# Mutating a minibinder against a DUF1569 domain-containing protein

The target was a DUF1569 domain-containing protein from Gemmatimonadota.

Target sequence: MKTLFQANARDEVLRRFGQLTPQHQARWGSMNAPRMLKHIVEAMRMAVGDLYCKPKNTPLRRTPLKQLVIYWLPFPKGVPTSRELIQAEPGEWEADLAVLRQLIDRFAARESAAEWPVHPAFGSLTAKQWGILAYRHTDHHLRQFRV

Starting binder: MSFEEAERELREQFREEARPLSREERRVNRRLYRVYRRAIRRLRRIAERYARLDLETEEDVRELRRILREQEEILRELEAADRNAEEAMRRLRS

Modelled complex:
């Protein structure tokens, strides 16, 4: 399983964001590329503890379901995404890209951290689960835009 | 975690949750367990379909949309089952 704690995985996702333009069209869903980029920025802010998202009581918090979604399943539309992750407006494209790079670096530096935020949909996650989730969520949206 | 491990872990979790329960509460617990077990098996089939997609064709994108709708339906069924079990437990506790 790829994780965002791996240097080659980080290099891969950053290269793919470098190929993305604000004019790229989504293959599914309703996001445009600027909103998708901002959404990933906000998800990474949550992952490093900069953005609080209110926990939801969902079946996804139950241990076997959270791991199955994180490891094997596509991300359900809306259910794992909190309001806090979609309400912010996009900034300038290059500024949001720069913020994303900084957040990915900060995330990677936390691999050995003892405490992690409570995910609003999944609840408590280990560092390894956060690393897998961060990669797979980012990969999902990059594929959404054919990059 | 494999789907086999997930089914085993689900069973152990529900068994542990059942330990302090009355006989009638255990029946509610067992019904909820069976809904979750069926859901995991349905999700396994979805994961197999998802693993085959390379998302290069419109057919693959259409299949992804079907998978997402089926997954969303399963999750809504689990939410409803959780609510029904909670209500049943409240009625058993006077």
């Amino acid at each position: 399983m790829k994780t965002l704690f791996q240097a080659n995985a980080r290099d891969e996702v950053l290269r793919r964001f470098g190929q993305l333009t604000p004019q790229h069209q989504a293959r599914w869903g309703s996001m445009n590329a600027p909103r998708m980029l901002k959404h990933i920025v906000e998800a990474m802010r949550m992952a490093v503890g900069d953005l609080y998202c209110k926990p939801k009581n969902t079946p996804l918090r139950r241990t076997p379901l959270k791991q199955l979604v994180i490891y094997w399943l596509p991300f359900p539309k809306g259910v794992p995404t909190s309001r806090e992750l979609i309400q912010a407006e996009p900034g300038e494209w290059e500024a949001d890209l720069a913020v994303l790079r900084q957040l990915i670096d900060r995330f990677a530096a936390r691999e050995s951290a003892a405490e992690w935020p409570v995910h609003p949909a999944f609840g408590s996650l280990t560092a390894k689960q956060w690393g897998i989730l961060a990669y797979r969520h980012t990969d999902h949206h990059l594929r959404q835009f054919r990059v | 975690m494999s789907f086999e491990e997930a089914e085993r872990e689900l069973r152990e979790q529900f068994r542990e949750e059942a330990r302090p329960l009355s006989r009638e509460e255990r029946r509610v617990n067992r019904r909820l367990y069976r809904v979750y077990r069926r859901a995991i098996r349905r999700l396994r089939r979805i994961a197999e379909r998802y693993a085959r997609l390379d998302l290069e064709t419109e057919e693959d994108v259409r299949e992804l949309r079907r998978i997402l709708r089926e997954q969303e339906e399963i999750l809504r069924e689990l939410e409803a089952a959780d609510r029904n079990a909670e209500e049943a437990m409240r009625r058993l506790r006077s």

Every structure and binding outcome here came from computational prediction, and none was measured.

## Variant 1: p.Ile40Val

Ile40, in the binder's second helix, rested against target Leu68. In this model, p.Ile40Val appeared to leave the binder no better or worse at binding, so the starting design remained the reference. Valine still reached Leu68, which suggested that the extra carbon of isoleucine was dispensable.

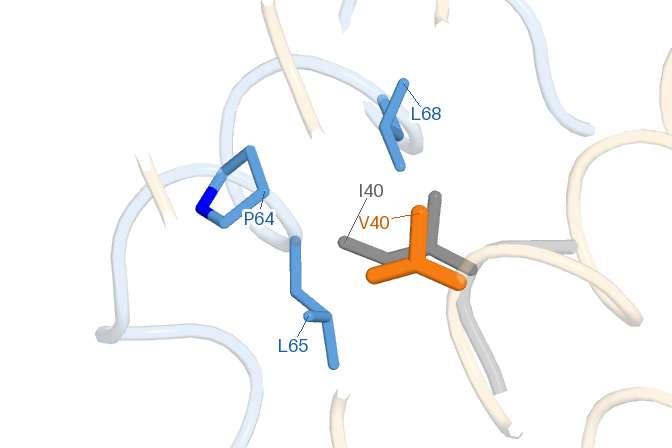
Binder p.Ile40Val, with the old side chain in gray, the new one in orange, and target Pro64, Leu65 and Leu68 in blue. Only one of the repeated predictions is pictured each time, with dashes for its possible hydrogen bonds; the text follows the consensus of the predictions, so the two can differ.

## Variant 2: p.Glu56Leu

Glu56, in the loop between the binder's second and third helices, only grazed target Arg27. When p.Glu56Leu was applied, predicted binding went down sharply, and the mutation was dropped. The variant could not be placed reliably on the target, so no contacts explained the loss. Removing a negative charge near the target's arginines may have hurt, or leucine may have suited the loop poorly.

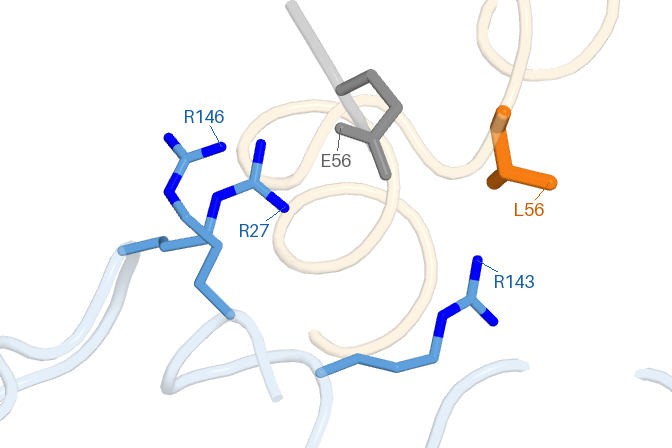
Binder p.Glu56Leu, superimposed on the reference pose, with target Arg27, Arg143 and Arg146.

## Variant 3: p.Tyr50Phe

Tyr50, in the binder's second helix, lay against target Leu73 and Pro74. Basically, p.Tyr50Phe pushed predicted binding neither up nor down, and the reference kept tyrosine. Phenylalanine touched the same residues, so this nonpolar stretch of target loop probably had little use for the hydroxyl.

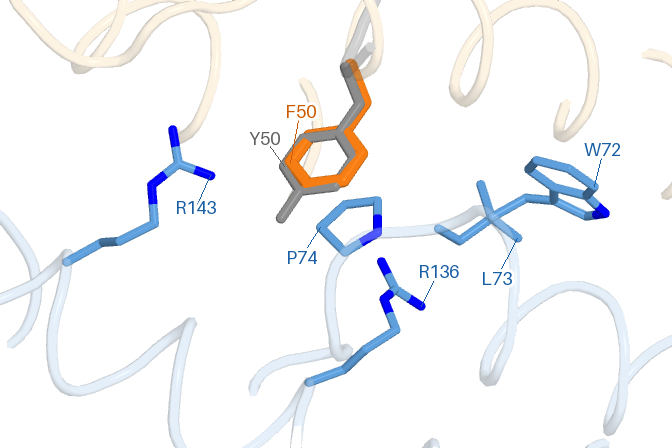
Binder p.Tyr50Phe with target Trp72, Leu73, Pro74, Arg136 and Arg143.

## Variant 4: p.Met1Phe

The binder's N-terminal Met1 touched target Gln67 and Tyr71 and made a backbone hydrogen bond to Trp72. Swapping in p.Met1Phe left an about equally good binder in the prediction, and the reference stood. Phenylalanine preserved those interactions and also reached target Pro64 and Leu68. Extra contact may have been worth little at a chain end, which is often mobile.

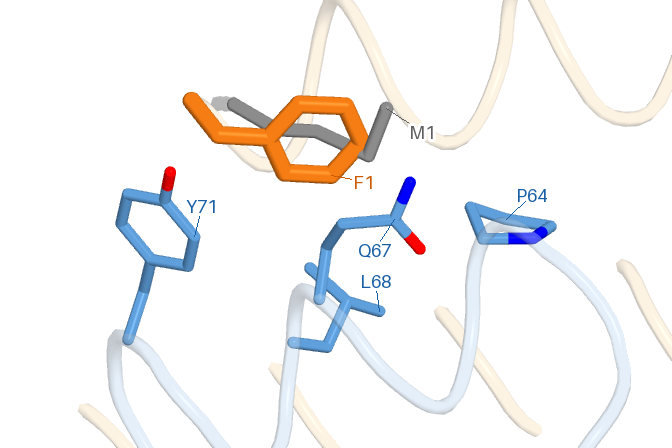
Binder p.Met1Phe with target Pro64, Gln67, Leu68 and Tyr71.

## Variant 5: p.Leu64Ala

Leu64, in the binder's third helix, leaned on Trp28 in a target loop. In this model, p.Leu64Ala appeared to leave the binder far worse at binding, and it was discarded.

Alanine made no consistent contact with the target. Binder Tyr50, Val61 and Ile67 also lost touch with target Leu73, Arg27 and Pro74, respectively. A methyl group was probably too short to reach the tryptophan, and the gap seemed to loosen the surrounding interface.

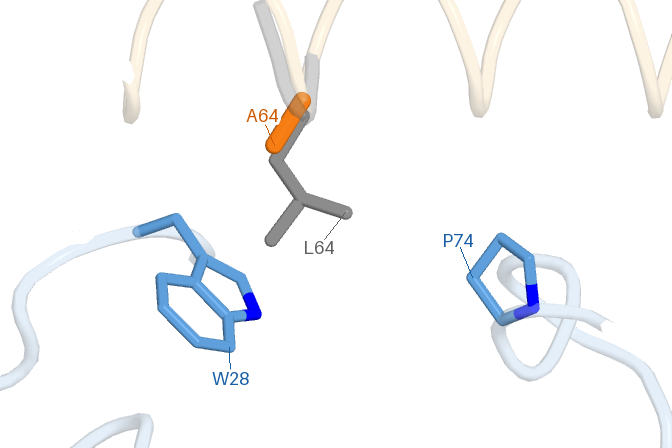
Binder p.Leu64Ala with target Trp28 and Pro74.

## Variant 6: p.Leu64Met

The same binder leucine, beside target Trp28, next became methionine. With p.Leu64Met applied, computed binding stayed flat, and the reference kept leucine. Methionine met target Trp28 and Pro74, while binder Leu68 picked up target Trp28 and binder Gln71 settled against target Pro74. A flexible hydrophobic side chain of similar size apparently filled the space adequately, though the added contacts brought no clear benefit.

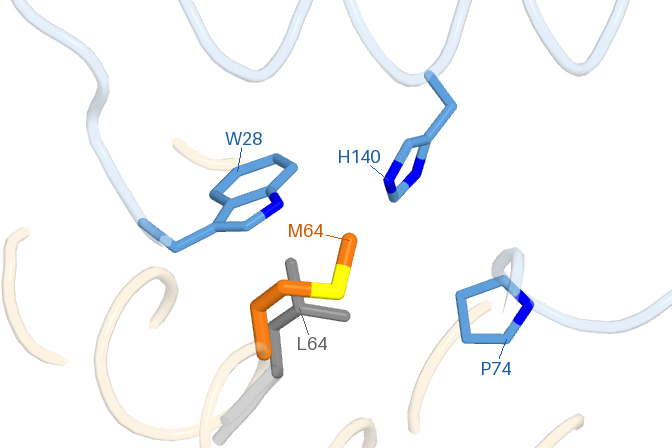
Binder p.Leu64Met with target Trp28, Pro74 and His140.

## Variant 7: p.Phe3Trp

Phe3, in the binder's first helix, sat against target Leu68 and Trp72. Swapping in p.Phe3Trp gave a binder predicted to be about as good, so it was not kept. Tryptophan had the same partners. Elsewhere, binder Ala6 reached target Pro64, and binder Gln13 hydrogen-bonded to the backbone of target Thr63. The smaller ring probably already covered this patch well enough.

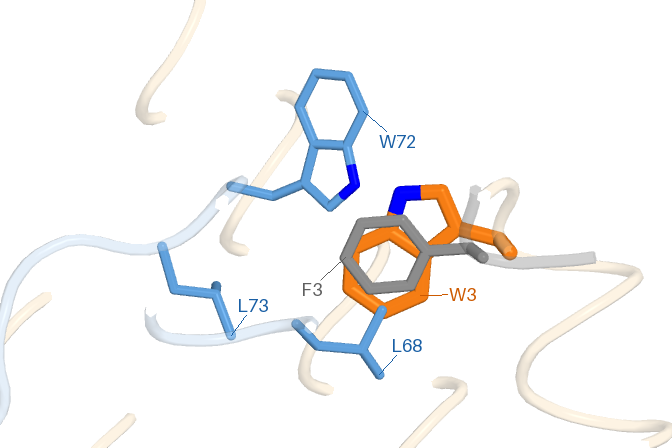
Binder p.Phe3Trp with target Leu68, Trp72 and Leu73.

## Variant 8: p.Leu64Tyr

This mutation put an aromatic ring where binder Leu64 met target Trp28. In this model, p.Leu64Tyr appeared to leave the binder better at binding, and the variant became the reference.

Tyrosine stayed against target Trp28 and extended to His140. Meanwhile, binder Tyr36 lost target Pro59, and binder Arg65 lost its hydrogen bond to the backbone of target Arg27. Size and shape offered a plausible reading of the series: alanine was too small, leucine and methionine sufficed, and a long, flat side chain better matched the target's aromatic rings.

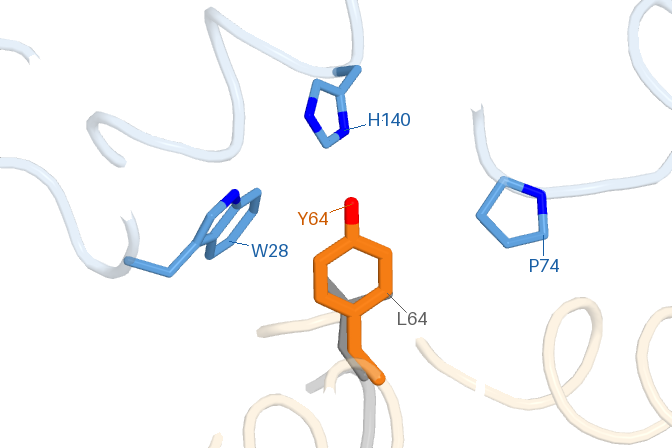
Binder p.Leu64Tyr with target Trp28, Pro74 and His140.

## Variant 9: p.Glu79Asp

Glu79, in the binder's third helix, touched target Pro59. Basically, p.Glu79Asp left modelled binding where it was, so the reference still carried only p.Leu64Tyr. Aspartate retained the proline contact, and binder Glu9 gained one with target Thr63. The length of the acidic side chain seemed to matter little.

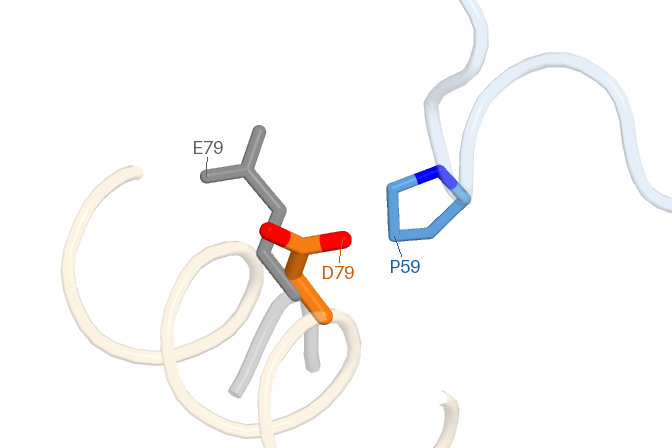
Binder p.Glu79Asp with target Pro59.

## Variant 10: p.Val61Ile

In the current reference, Val61 of the binder's third helix contacted target Trp28. Swapping in p.Val61Ile left the binder about equally strong in the prediction, and valine stayed. Isoleucine reached target Arg27 as well as Trp28, but one more carbon probably buried too little surface to matter.

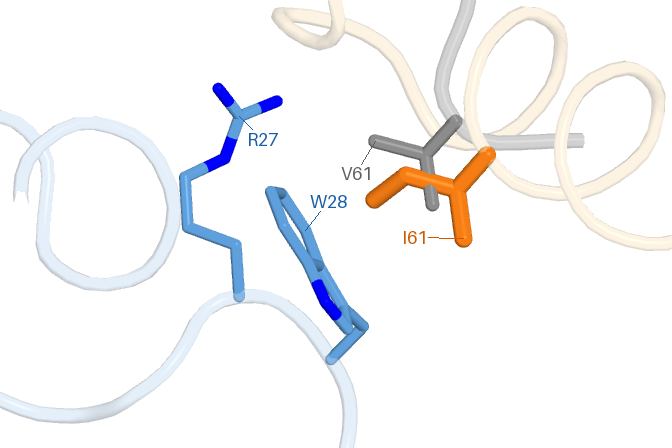
Binder p.Val61Ile with target Arg27 and Trp28.

## Variant 11: p.Leu55Asp

Binder loop residue Leu55 nestled against target Trp28 and made a backbone hydrogen bond to Arg27. In this model, p.Leu55Asp appeared to leave the binder worse at binding, and it was rejected.

Aspartate kept the hydrogen bond and formed a salt bridge with target Arg143, but gave up Trp28. The charge pair probably could not repay the lost hydrophobic contact, especially as a carboxylate is costly to pull away from water.

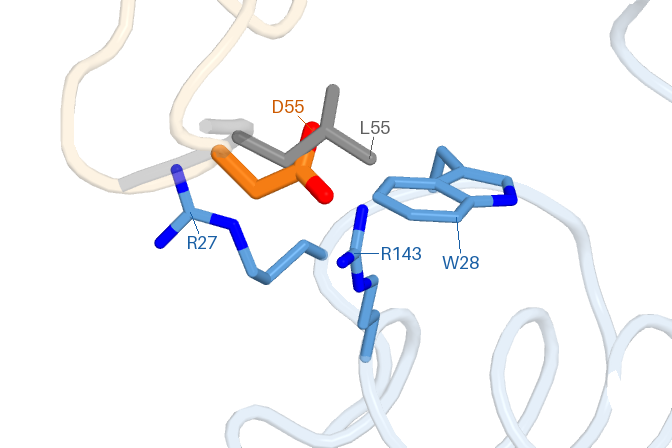
Binder p.Leu55Asp with target Arg27, Trp28 and Arg143.

## Variant 12: p.Tyr36Glu

Tyr36, in the binder's second helix, lay alongside target Arg62. When p.Tyr36Glu was applied, predicted binding went up, and the mutation joined p.Leu64Tyr in the reference.

Glutamate formed a salt bridge with target Arg62, as did binder Asp82, and binder Leu75 gained target Leu65. The arginine in turn lost its hydrogen bond with binder Gln13, its contact with Phe14 and its salt bridge with Glu17. An acid plausibly suited this positive residue, although the benefit could also have come from the wider rearrangement.

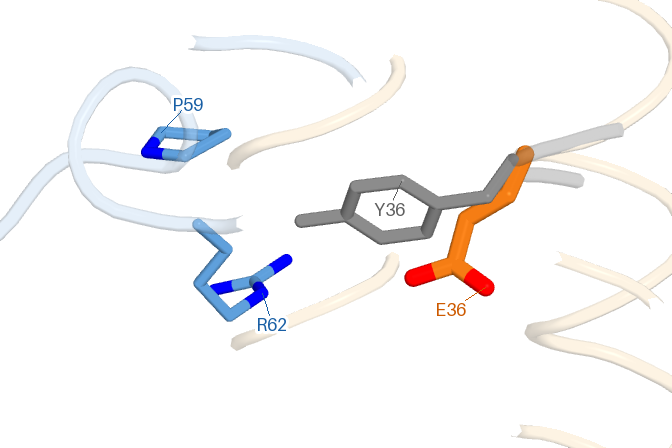
Binder p.Tyr36Glu with target Pro59 and Arg62.

## Variant 13: p.Ala6Val

Ala6, in the binder's first helix, touched target Pro64 and Leu68. Basically, p.Ala6Val pushed computed binding upward, and it was added to the reference.

Valine kept those partners and also reached target Gln67 and Trp72. Binder Glu9 gained a hydrogen bond to target Gln67, and binder Leu10 met target Thr63. Binder Met1 came to rest against target Trp72, losing its backbone hydrogen bond there and its contacts with target Pro64 and Gln67. The branched side chain probably filled space along the target helix that alanine had left open.

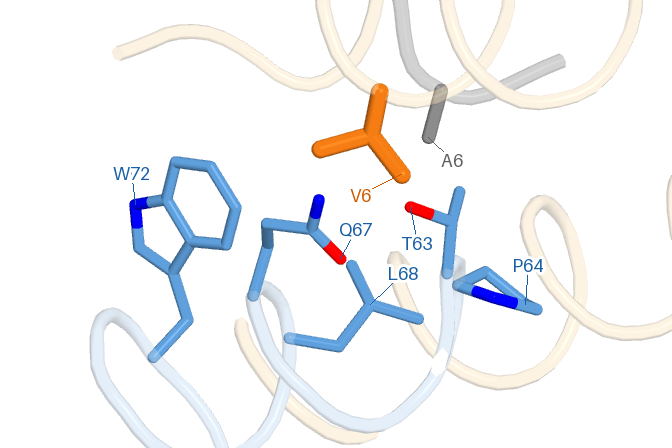
Binder p.Ala6Val with target Thr63, Pro64, Gln67, Leu68 and Trp72.

## Variant 14: p.Asp54Glu

Binder loop residue Asp54 made only glancing contact with target Arg143. Swapping in p.Asp54Glu left a binder of about the same predicted strength, and the reference was unchanged. Glutamate likewise just brushed the arginine, so the extra length apparently did not produce a useful charge pair.

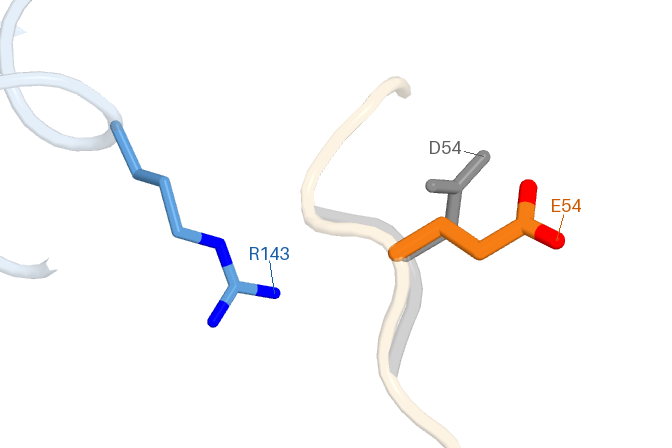
Binder p.Asp54Glu with target Arg143.

## Variant 15: p.Leu43Ala

Leu43, in the binder's second helix, pressed against target Leu68 and Leu73. In this model, p.Leu43Ala appeared to leave the binder worse at binding, so leucine was retained.

Alanine still touched the same leucines, but other contacts shifted. Binder Val6 lost target Leu68, and binder Leu75 traded target Leu65 and Pro76 for Pro59. Binder Glu36 and Ile67 gained target Pro64 and Pro74, respectively. The bulk of leucine may have been needed to seat the helices snugly.

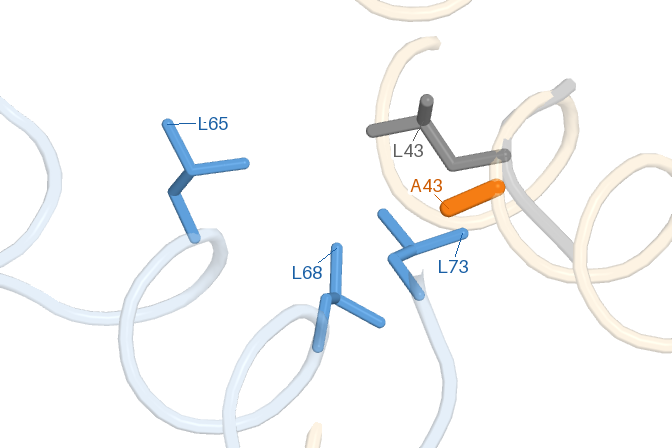
Binder p.Leu43Ala with target Leu65, Leu68 and Leu73.

## The resulting design: p.Ala6Val/p.Tyr36Glu/p.Leu64Tyr

The best design overall was p.Ala6Val/p.Tyr36Glu/p.Leu64Tyr. It was predicted to bind far better than the starting binder, with a confidently modelled interface.

Final binder: MSFEEVERELREQFREEARPLSREERRVNRRLYRVERRAIRRLRRIAERYARLDLETEEDVREYRRILREQEEILRELEAADRNAEEAMRRLRS

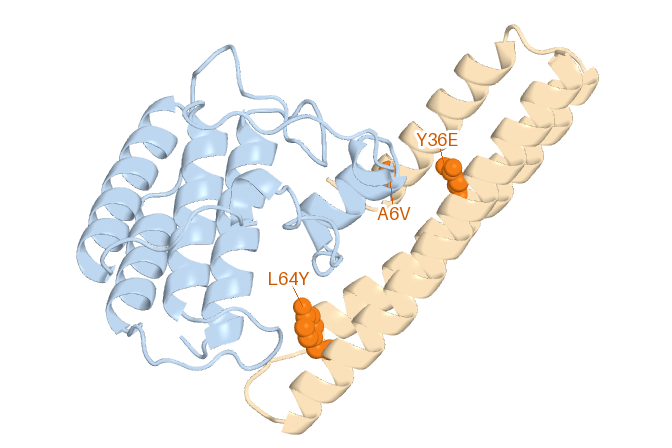
The whole final complex, with the target in pale blue, the binder in pale orange and the mutated side chains as orange spheres.

## What this target wanted from a binder

The predictions favored hydrophobic coverage of two target regions. Around target Trp28, they preferred tyrosine at binder position 64 and leucine at 55, with the binder loop making backbone hydrogen bonds to target Arg27 and Arg143. Along the target stretch from Pro64 to Pro76, they favored valine over alanine at binder position 6 and leucine over alanine at 43. Either aromatic residue tested served at binder positions 3 and 50.

Glutamate was favored over tyrosine at binder position 36, near target Arg62. Its salt bridge was not among the final model's contacts, however, and neither was the contact between binder Tyr64 and target His140, so both explanations remained tentative.

Conservative swaps at binder positions 40, 54, 61 and 79 made little predicted difference. The predictions argued against shrinking binder residues 43 or 64 to alanine, trading the hydrophobic side chain at 55 for an acid, or replacing Glu56 with leucine, however marginal its contact had looked.